# Nanobody variants against a Bacteroidota thioredoxin family protein

The target was a thioredoxin family protein from Bacteroidota.

Target sequence: MTTEMLQLTLDATASSKAILVYFFSDHCAPCQSLRPKVDALLKEEFPQMKLMLIDSEKHPEVTAHFQVFANPTLLVYFEGHEHYRLSKYVSIPQLETAVERPYSLLFDN

Starting nanobody (VHH), numbered sequentially along the chain: EVQLVESGGGLVQTGDSLRLSCAASGSDVGLTSNAWFRQAPGKQRELVARVGIAGYTKYADFAKVRFTISRDTAKQTVYLQMSSLRPEDTAVYYCAVRQEAVRYWGQGTQVTVSS

Backbone model:
Amino acid sequence: MTTEMLQLTLDATASSKAILVYFFSDHCAPCQSLRPKVDALLKEEFPQMKLMLIDSEKHPEVTAHFQVFANPTLLVYFEGHEHYRLSKYVSIPQLETAVERPYSLLFDN
Amino acid sequence: EVQLVESGGGLVQTGDSLRLSCAASGSDVGLTSNAWFRQAPGKQRELVARVGIAGYTKYADFAKVRFTISRDTAKQTVYLQMSSLRPEDTAVYYCAVRQEAVRYWGQGTQVTVSS
Repeated sequence: MTTEMLQLTLDATASSKAILVYFFSDHCAPCQSLRPKVDALLKEEFPQMKLMLIDSEKHPEVTAHFQVFANPTLLVYFEGHEHYRLSKYVSIPQLETAVERPYSLLFDN
Repeated sequence: EVQLVESGGGLVQTGDSLRLSCAASGSDVGLTSNAWFRQAPGKQRELVARVGIAGYTKYADFAKVRFTISRDTAKQTVYLQMSSLRPEDTAVYYCAVRQEAVRYWGQGTQVTVSS
């Protein structure tokens, strides 16, 4: 059975050229410290990449579908396909490196 | 502490070439994204060129043919090679580095292109 949030997430990943799906919880201090760094990276370097936030505690059906087992987890999607994921020990340089090539091919020629 | 020092600016004539250098310390040029911006008097600072961590480049439309960004990790230096300079290229040129979530700026170097 597909819930409303799961359907919204599936639609967003399928329809967006570039989207980052960010799994977090209110009980995850690393998630709170990481979020503004991700926001800055996307705004300044990847402004055409969308960001979708999933509260893992409120939406276990979404975490189950995408096989997310830790917070934070970031799923990197391009054109409906997961290209990369980072969990637990998320590094902004590693995220930037993972996004740079496919983003450039889609948007910068 | 990240520090960026631009050099290589000056007064040149229309049609000349000029190479700007940005010496970086406190960061690793090969592990950061790097950019050149410029600001003419009374105008907003605008991107000229950038190179990402993985080496992919982006240029402003005015720079795509005439300017080339590069970096030398051994010297910890980022370059902007400018050719076919025009009076409208007159500006203060700023080096920038993104280390993690923070962008750092140099103090700028003046480029003046005369007719």

All structures and binding outcomes reported here were predicted by computation, and none was measured.

## CDR2 and the binder's arginines

The first mutant combined I53V in CDR2 with R98I in CDR3. Binder I53 had rested against target P93 and E96, with a backbone hydrogen bond to target E100, while R98 had formed salt bridges with target E44 and E45. The pair amounted to a predicted downgrade to binding, and the starting design remained the current lead. No reliable complex emerged, plausibly because isoleucine could not pair with the glutamates.

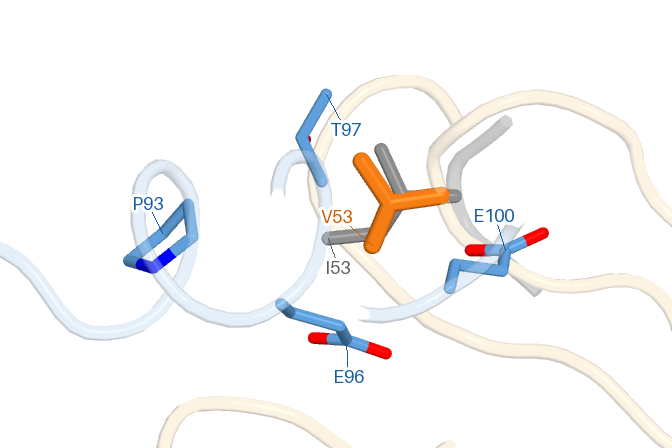
Binder I53V near target P93, E96, T97 and E100, with the old side chain gray, the new one orange and target residues blue. In every panel, a dashed line is a polar contact in that particular model; the description keeps to bonds found in a majority of the models.

The next mutant joined I53V to R50M, replacing a CDR2 arginine that had formed a salt bridge with target E45. With these changes, predicted binding suffered. The binder could not be placed with confidence. Lost charge pairing was again a possible cause, although the shared I53V could have contributed both times.

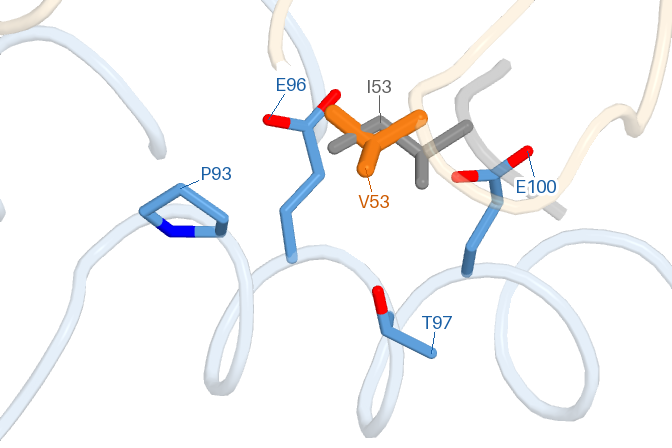
Binder I53V beside target P93, E96, T97 and E100.

I53N made the same position polar, and K58R replaced a CDR2 lysine that had paired with target D108. When these entered the binder, predicted affinity rose sharply, and the mutant became the current lead. N53 hydrogen-bonded to target T97 and kept the backbone bond to target E100. R58 retained the salt bridge, packed against D108 and hydrogen-bonded to the backbone of target E45. Elsewhere, binder T32 gained a hydrogen bond to target E96, and R98 reached target L41. The richer polar network probably helped, but neither change was tested alone.

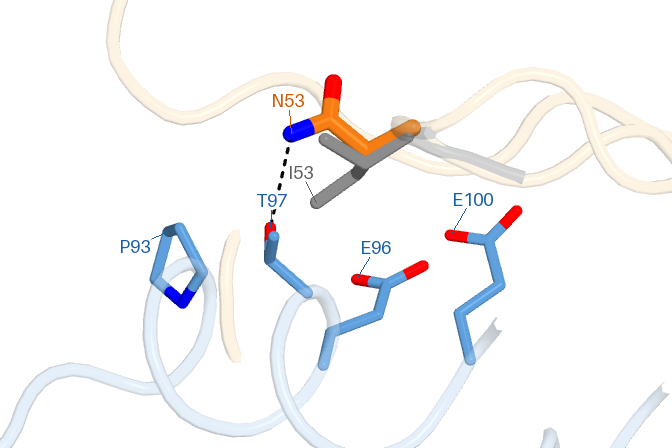
Binder I53N with target P93, E96, T97 and E100.

N34M altered a CDR1 residue with no consistent target contact, and A54E a CDR2 residue with a backbone hydrogen bond to target E100. Together they were a predicted upgrade to binding, and both were carried forward. E54 kept that bond and lay against target T97, M34 made no lasting contact, and binder G55 lost its backbone bond to target E100. The longer side chain at 54 may have added useful packing, though an indirect effect of M34 remained possible.

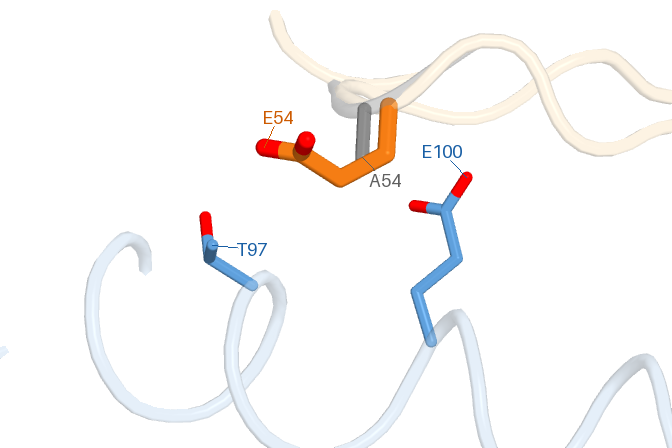
Binder A54E next to target T97 and E100.

G52P and Y56R both fell in CDR2. G52 had only grazed target E100, whereas Y56 had lain across target E100, R101 and S104, with a backbone hydrogen bond to E100 and a hydrogen bond to R101. For this pair, modelled binding suffered severely, and no credible complex formed. Proline may have distorted the loop, and arginine would have brought positive charge close to target R101.

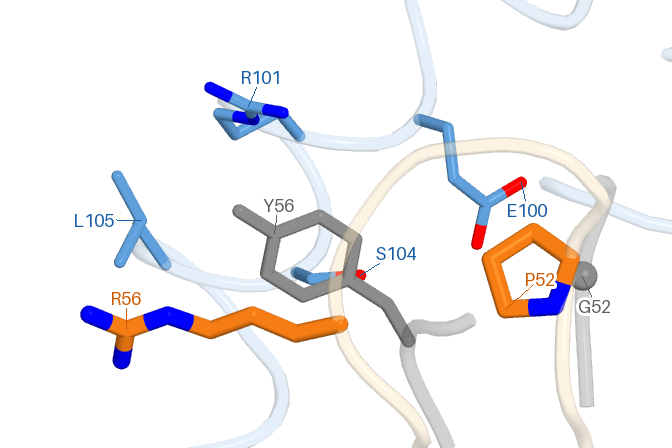
Binder Y56R and G52P with target E100, R101, S104 and L105.

## CDR1, CDR3 and the target's glutamates

In CDR1, V29I was combined with T32V. V29 had lacked a regular target partner, while T32 had touched and hydrogen-bonded to target E96. Once both were introduced, predicted affinity fell steeply, and the binder's placement became uncertain. The contacts did not explain so large an effect from such modest changes, or show which was responsible.

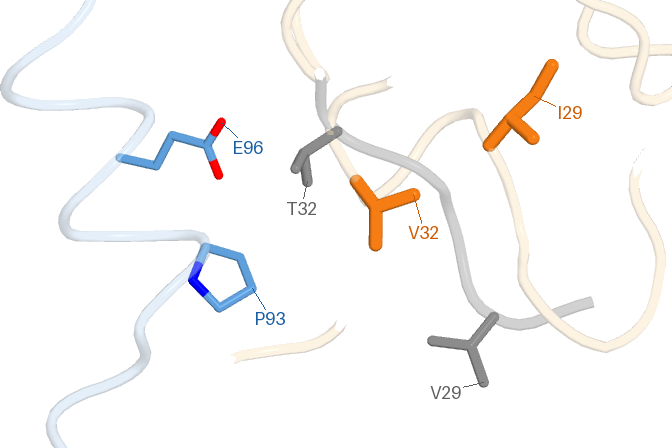
Binder T32V and V29I with target P93 and E96.

S33L replaced a CDR1 serine that had hydrogen-bonded to target E45. It came with R98Q, at the arginine that had packed against target L41 and paired with E44 and E45. The result was a major predicted downgrade, with no dependable binding geometry. Glutamine lacked the charge to complement the acidic patch, and leucine may have been too bulky for position 33.

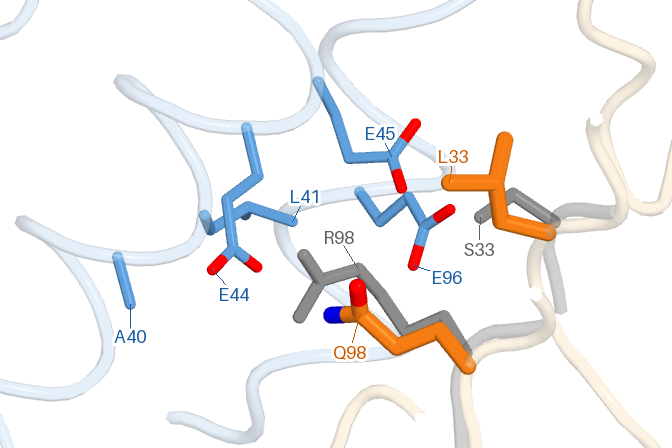
Binder R98Q and S33L, laid onto the earlier design's pose, with target A40, L41, E44, E45 and E96.

S33N and G52D revisited the serine bonded to target E45 and the glycine bordering target E100. In this case, computed binding suffered greatly, and the prediction settled on no clear arrangement. Both sites may have had little room for larger residues, and aspartate would have faced an already acidic surface.

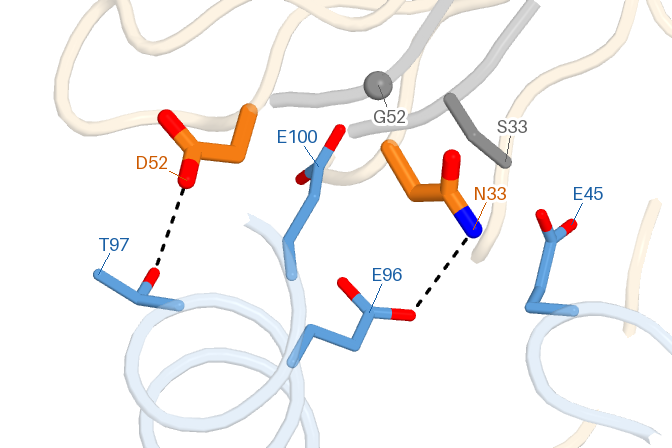
Binder S33N and G52D near target E45, E96, T97 and E100.

Within CDR3, R98F replaced the arginine paired with target E44 and E45, and E100D shortened the binder's own E100, which had touched target P93. With these in the binder, predicted affinity fell. F98 still packed against target L41, E44 and E45, but without salt bridges. New ones linked binder D100 to target K37, R50 to target E96, and R103 to target E44. These apparently did not make up for the missing charge at 98, although the effect of E100D was not isolated.

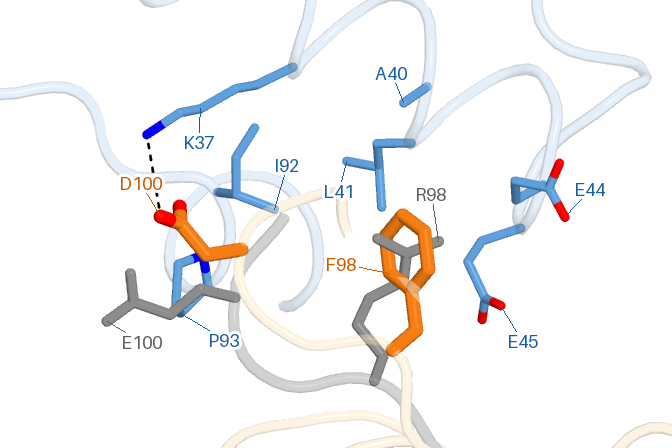
Binder R98F and E100D among target K37, L41, E44, E45 and P93.

## CDR1 and CDR2 along the target helix

T32R changed the threonine bonded to target E96. Its companion, E54D, shortened a residue that had contacted target T97 and made a backbone bond to target E100. They represented a large downgrade to predicted binding, and no trustworthy complex was obtained. Arginine may have been too large for position 32 despite the nearby negative charge, and aspartate may have reached T97 less well.

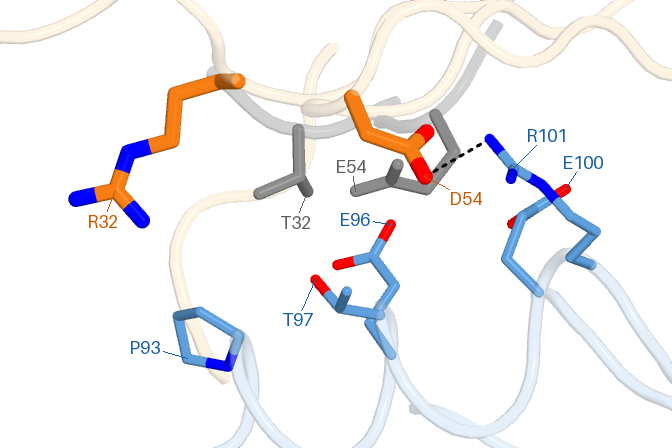
Binder E54D and T32R with target P93, E96, T97, E100 and R101.

Another mutant paired E54N with E100D, at binder residues that had rested on target T97 and P93, respectively. Here, predicted binding suffered. N54 packed against target E100, but the backbone bonds from binder positions 53, 54 and 56 to that glutamate disappeared. Binder D100 only brushed target K37 and I92. A loosened CDR2 network was a likely explanation.

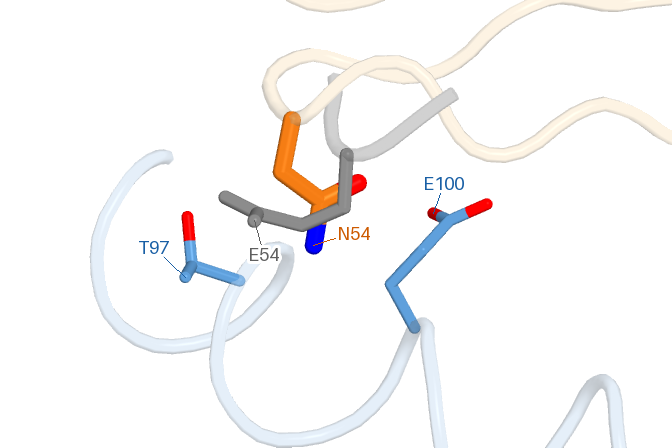
Binder E54N beside target T97 and E100.

R50Y and Y56D replaced the arginine paired with target E45 and the tyrosine spanning target E100, R101 and S104. When they were built into the binder, expected affinity dropped sharply. No convincing binding mode remained, perhaps because the mutant lost aromatic packing at 56 and became more negative opposite a glutamate-rich surface.

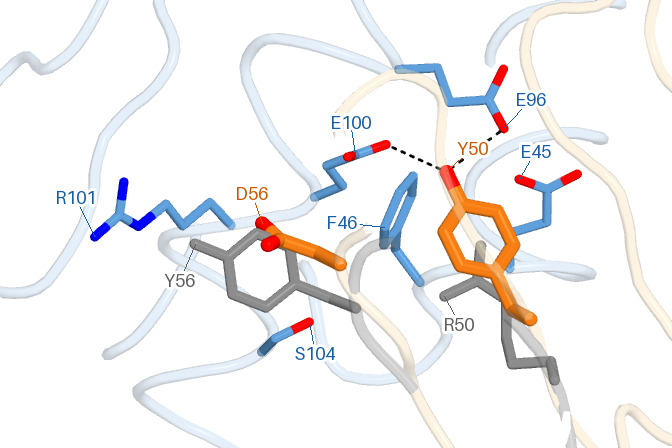
Binder Y56D and R50Y with target E45, E96, E100, R101 and S104.

T32V was then combined with S33G, at the CDR1 residues that had hydrogen-bonded to target E96 and E45, respectively. This proved a predicted upgrade to binding and gave a new current lead. V32 packed against target I92, P93 and E96, while G33 lightly touched E96. Binder R50 added packing against target E45 and a salt bridge to E96, and G55 regained its backbone bond to target E100. Glycine may have made room for valine to settle onto the nonpolar patch. Since T32V had fared badly alongside V29I, the accompanying change evidently mattered.

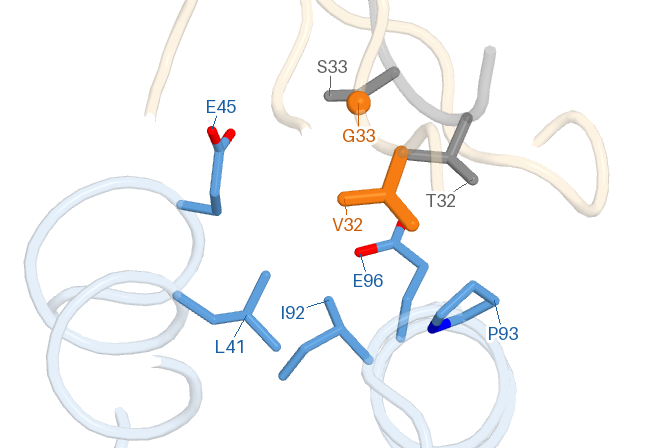
Binder T32V and S33G with target L41, E45, I92, P93 and E96.

G30D and G33P replaced CDR1 glycines that had only skimmed target P93 and E96, respectively. With this combination, modelled binding suffered heavily. D30 packed against target P93 and P33 against target E45, and salt bridges appeared from R50 to target E100 and from R103 to target E44. However, V32 left target I92, R50 stopped packing against target E45, and N53 lost its backbone bond to target E100. The changes seemed to have shifted the binder into a poorer fit.

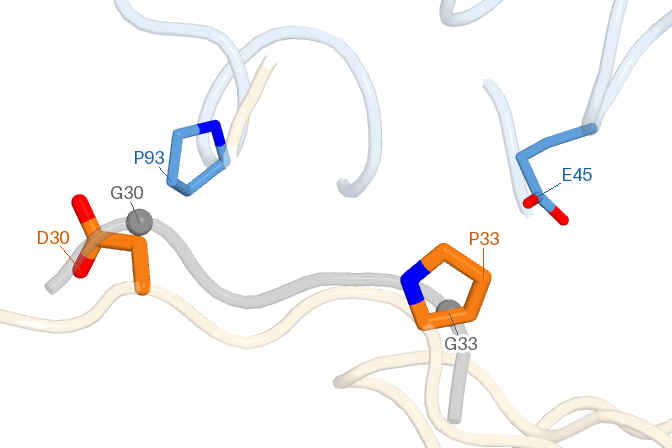
Binder G33P and G30D near target E45 and P93.

## Contacts across the three loops

N53R altered a CDR2 residue with a backbone bond to target E100. R103A removed a CDR3 arginine that had paired with target E45 and hydrogen-bonded to the backbone of E44. On their introduction, predicted affinity fell far below that of the current lead, and the complex was poorly defined. Either the lost salt bridge or crowding at 53 could have been responsible.

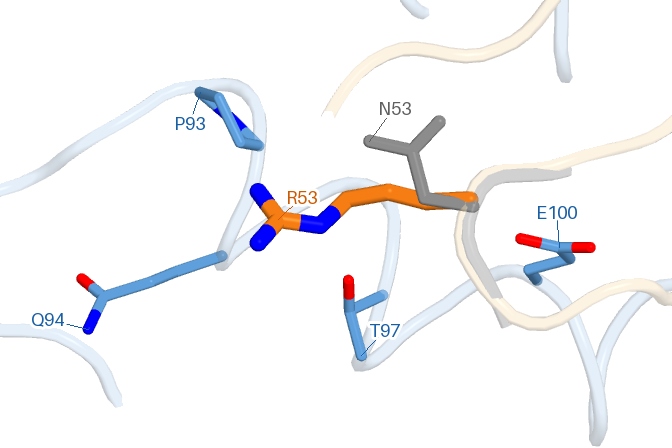
Binder N53R with target P93, Q94, T97 and E100.

G52Y and R98Y each introduced a tyrosine. G52 had made glancing contact with target E96 and E100, while R98 had covered target A40 and L41 and formed salt bridges with E44 and E45. The pair was a severe predicted downgrade, leaving no reliable placement. A ring probably did not fit at 52, and tyrosine could not supply the charge at 98.

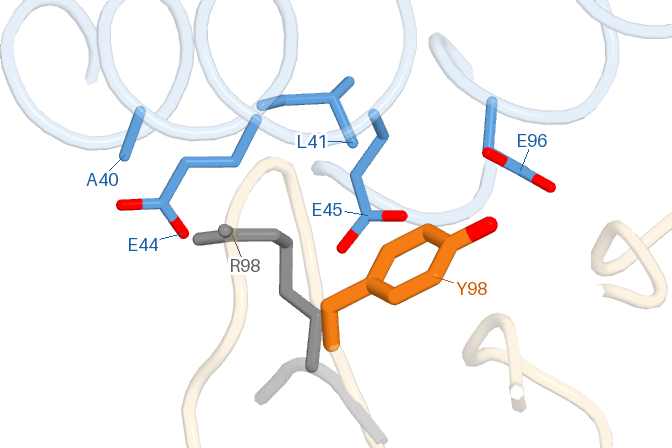
Binder R98Y, laid onto the earlier design's pose, with target A40, L41, E44, E45 and E96.

V32A trimmed the valine lying against target I92, P93 and E96, and A101Y enlarged a CDR3 alanine that had touched target K37. For these changes, computed binding suffered badly, and no well-defined complex resulted. Alanine may have underfilled the nonpolar patch, while tyrosine may have crowded K37.

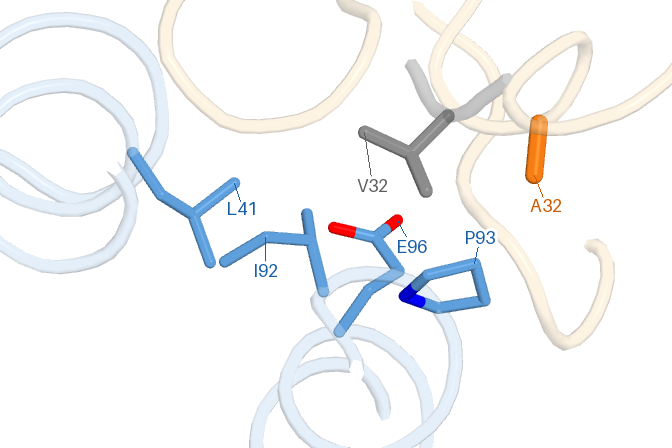
Binder V32A, laid onto the earlier design's pose, with target L41, I92, P93 and E96.

V32P altered the same valine, and R58I replaced the arginine linking target D108 and the backbone of target E45. With both installed, predicted affinity fell greatly, and the binder had no dependable position on the target. Isoleucine could not reproduce those polar bonds, and proline may have reshaped CDR1.

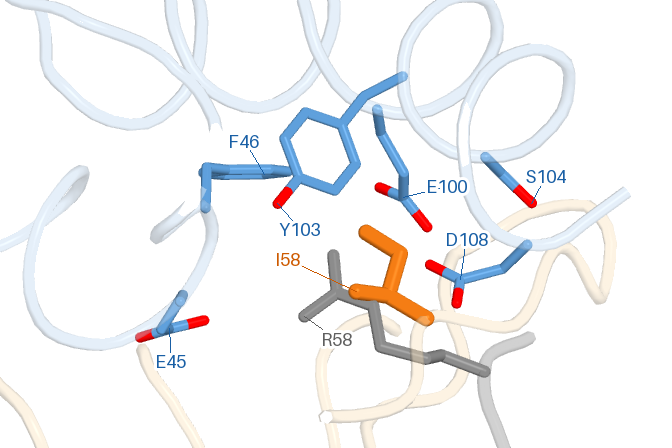
Binder R58I with target E45, F46, E100, Y103, S104 and D108.

## The whole interface

The best design carried T32V, S33G, N34M, I53N, A54E and K58R. It was predicted to bind far better than the starting nanobody, and its interface was modelled with confidence.

Final sequence: EVQLVESGGGLVQTGDSLRLSCAASGSDVGLVGMAWFRQAPGKQRELVARVGNEGYTRYADFAKVRFTISRDTAKQTVYLQMSSLRPEDTAVYYCAVRQEAVRYWGQGTQVTVSS

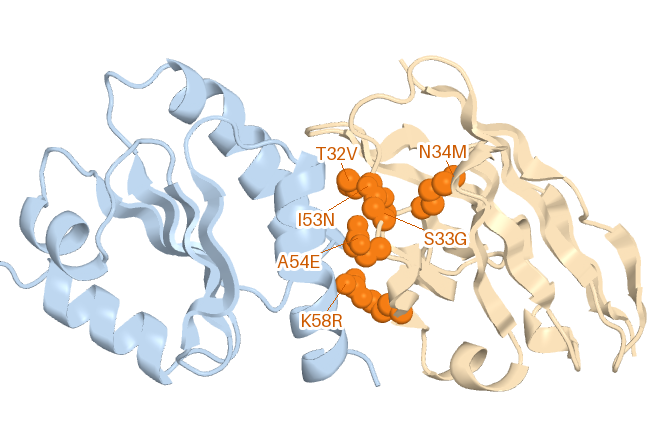
The whole final complex, with the target pale blue, the binder pale orange and side chains that differ from the start as orange spheres.

The predictions favored arginines facing the target's acidic residues: binder R98 and R103 at target E44 and E45, R50 between target E45 and E96, and R58 at target D108. They also favored a CDR2 shape that let binder residues 53 to 56 make backbone hydrogen bonds to target E100, with asparagine at 53, glutamate at 54 and tyrosine at 56, the last lying against target R101 and S104. In CDR1, the preferred combination was a compact hydrophobic valine at 32, against target I92 and P93, followed by glycine. In CDR3, binder E100 formed a salt bridge with target K37, and the small A101 packed against the same lysine.

The predictions disfavored mutants that removed those arginines, placed a charge at 56, enlarged positions 33 or 52, or put proline at 32, 33 or 52. Extra salt bridges were not enough when established contacts were lost. Because the changes came in pairs, these preferences were inferred from combinations and remained tentative for any single residue.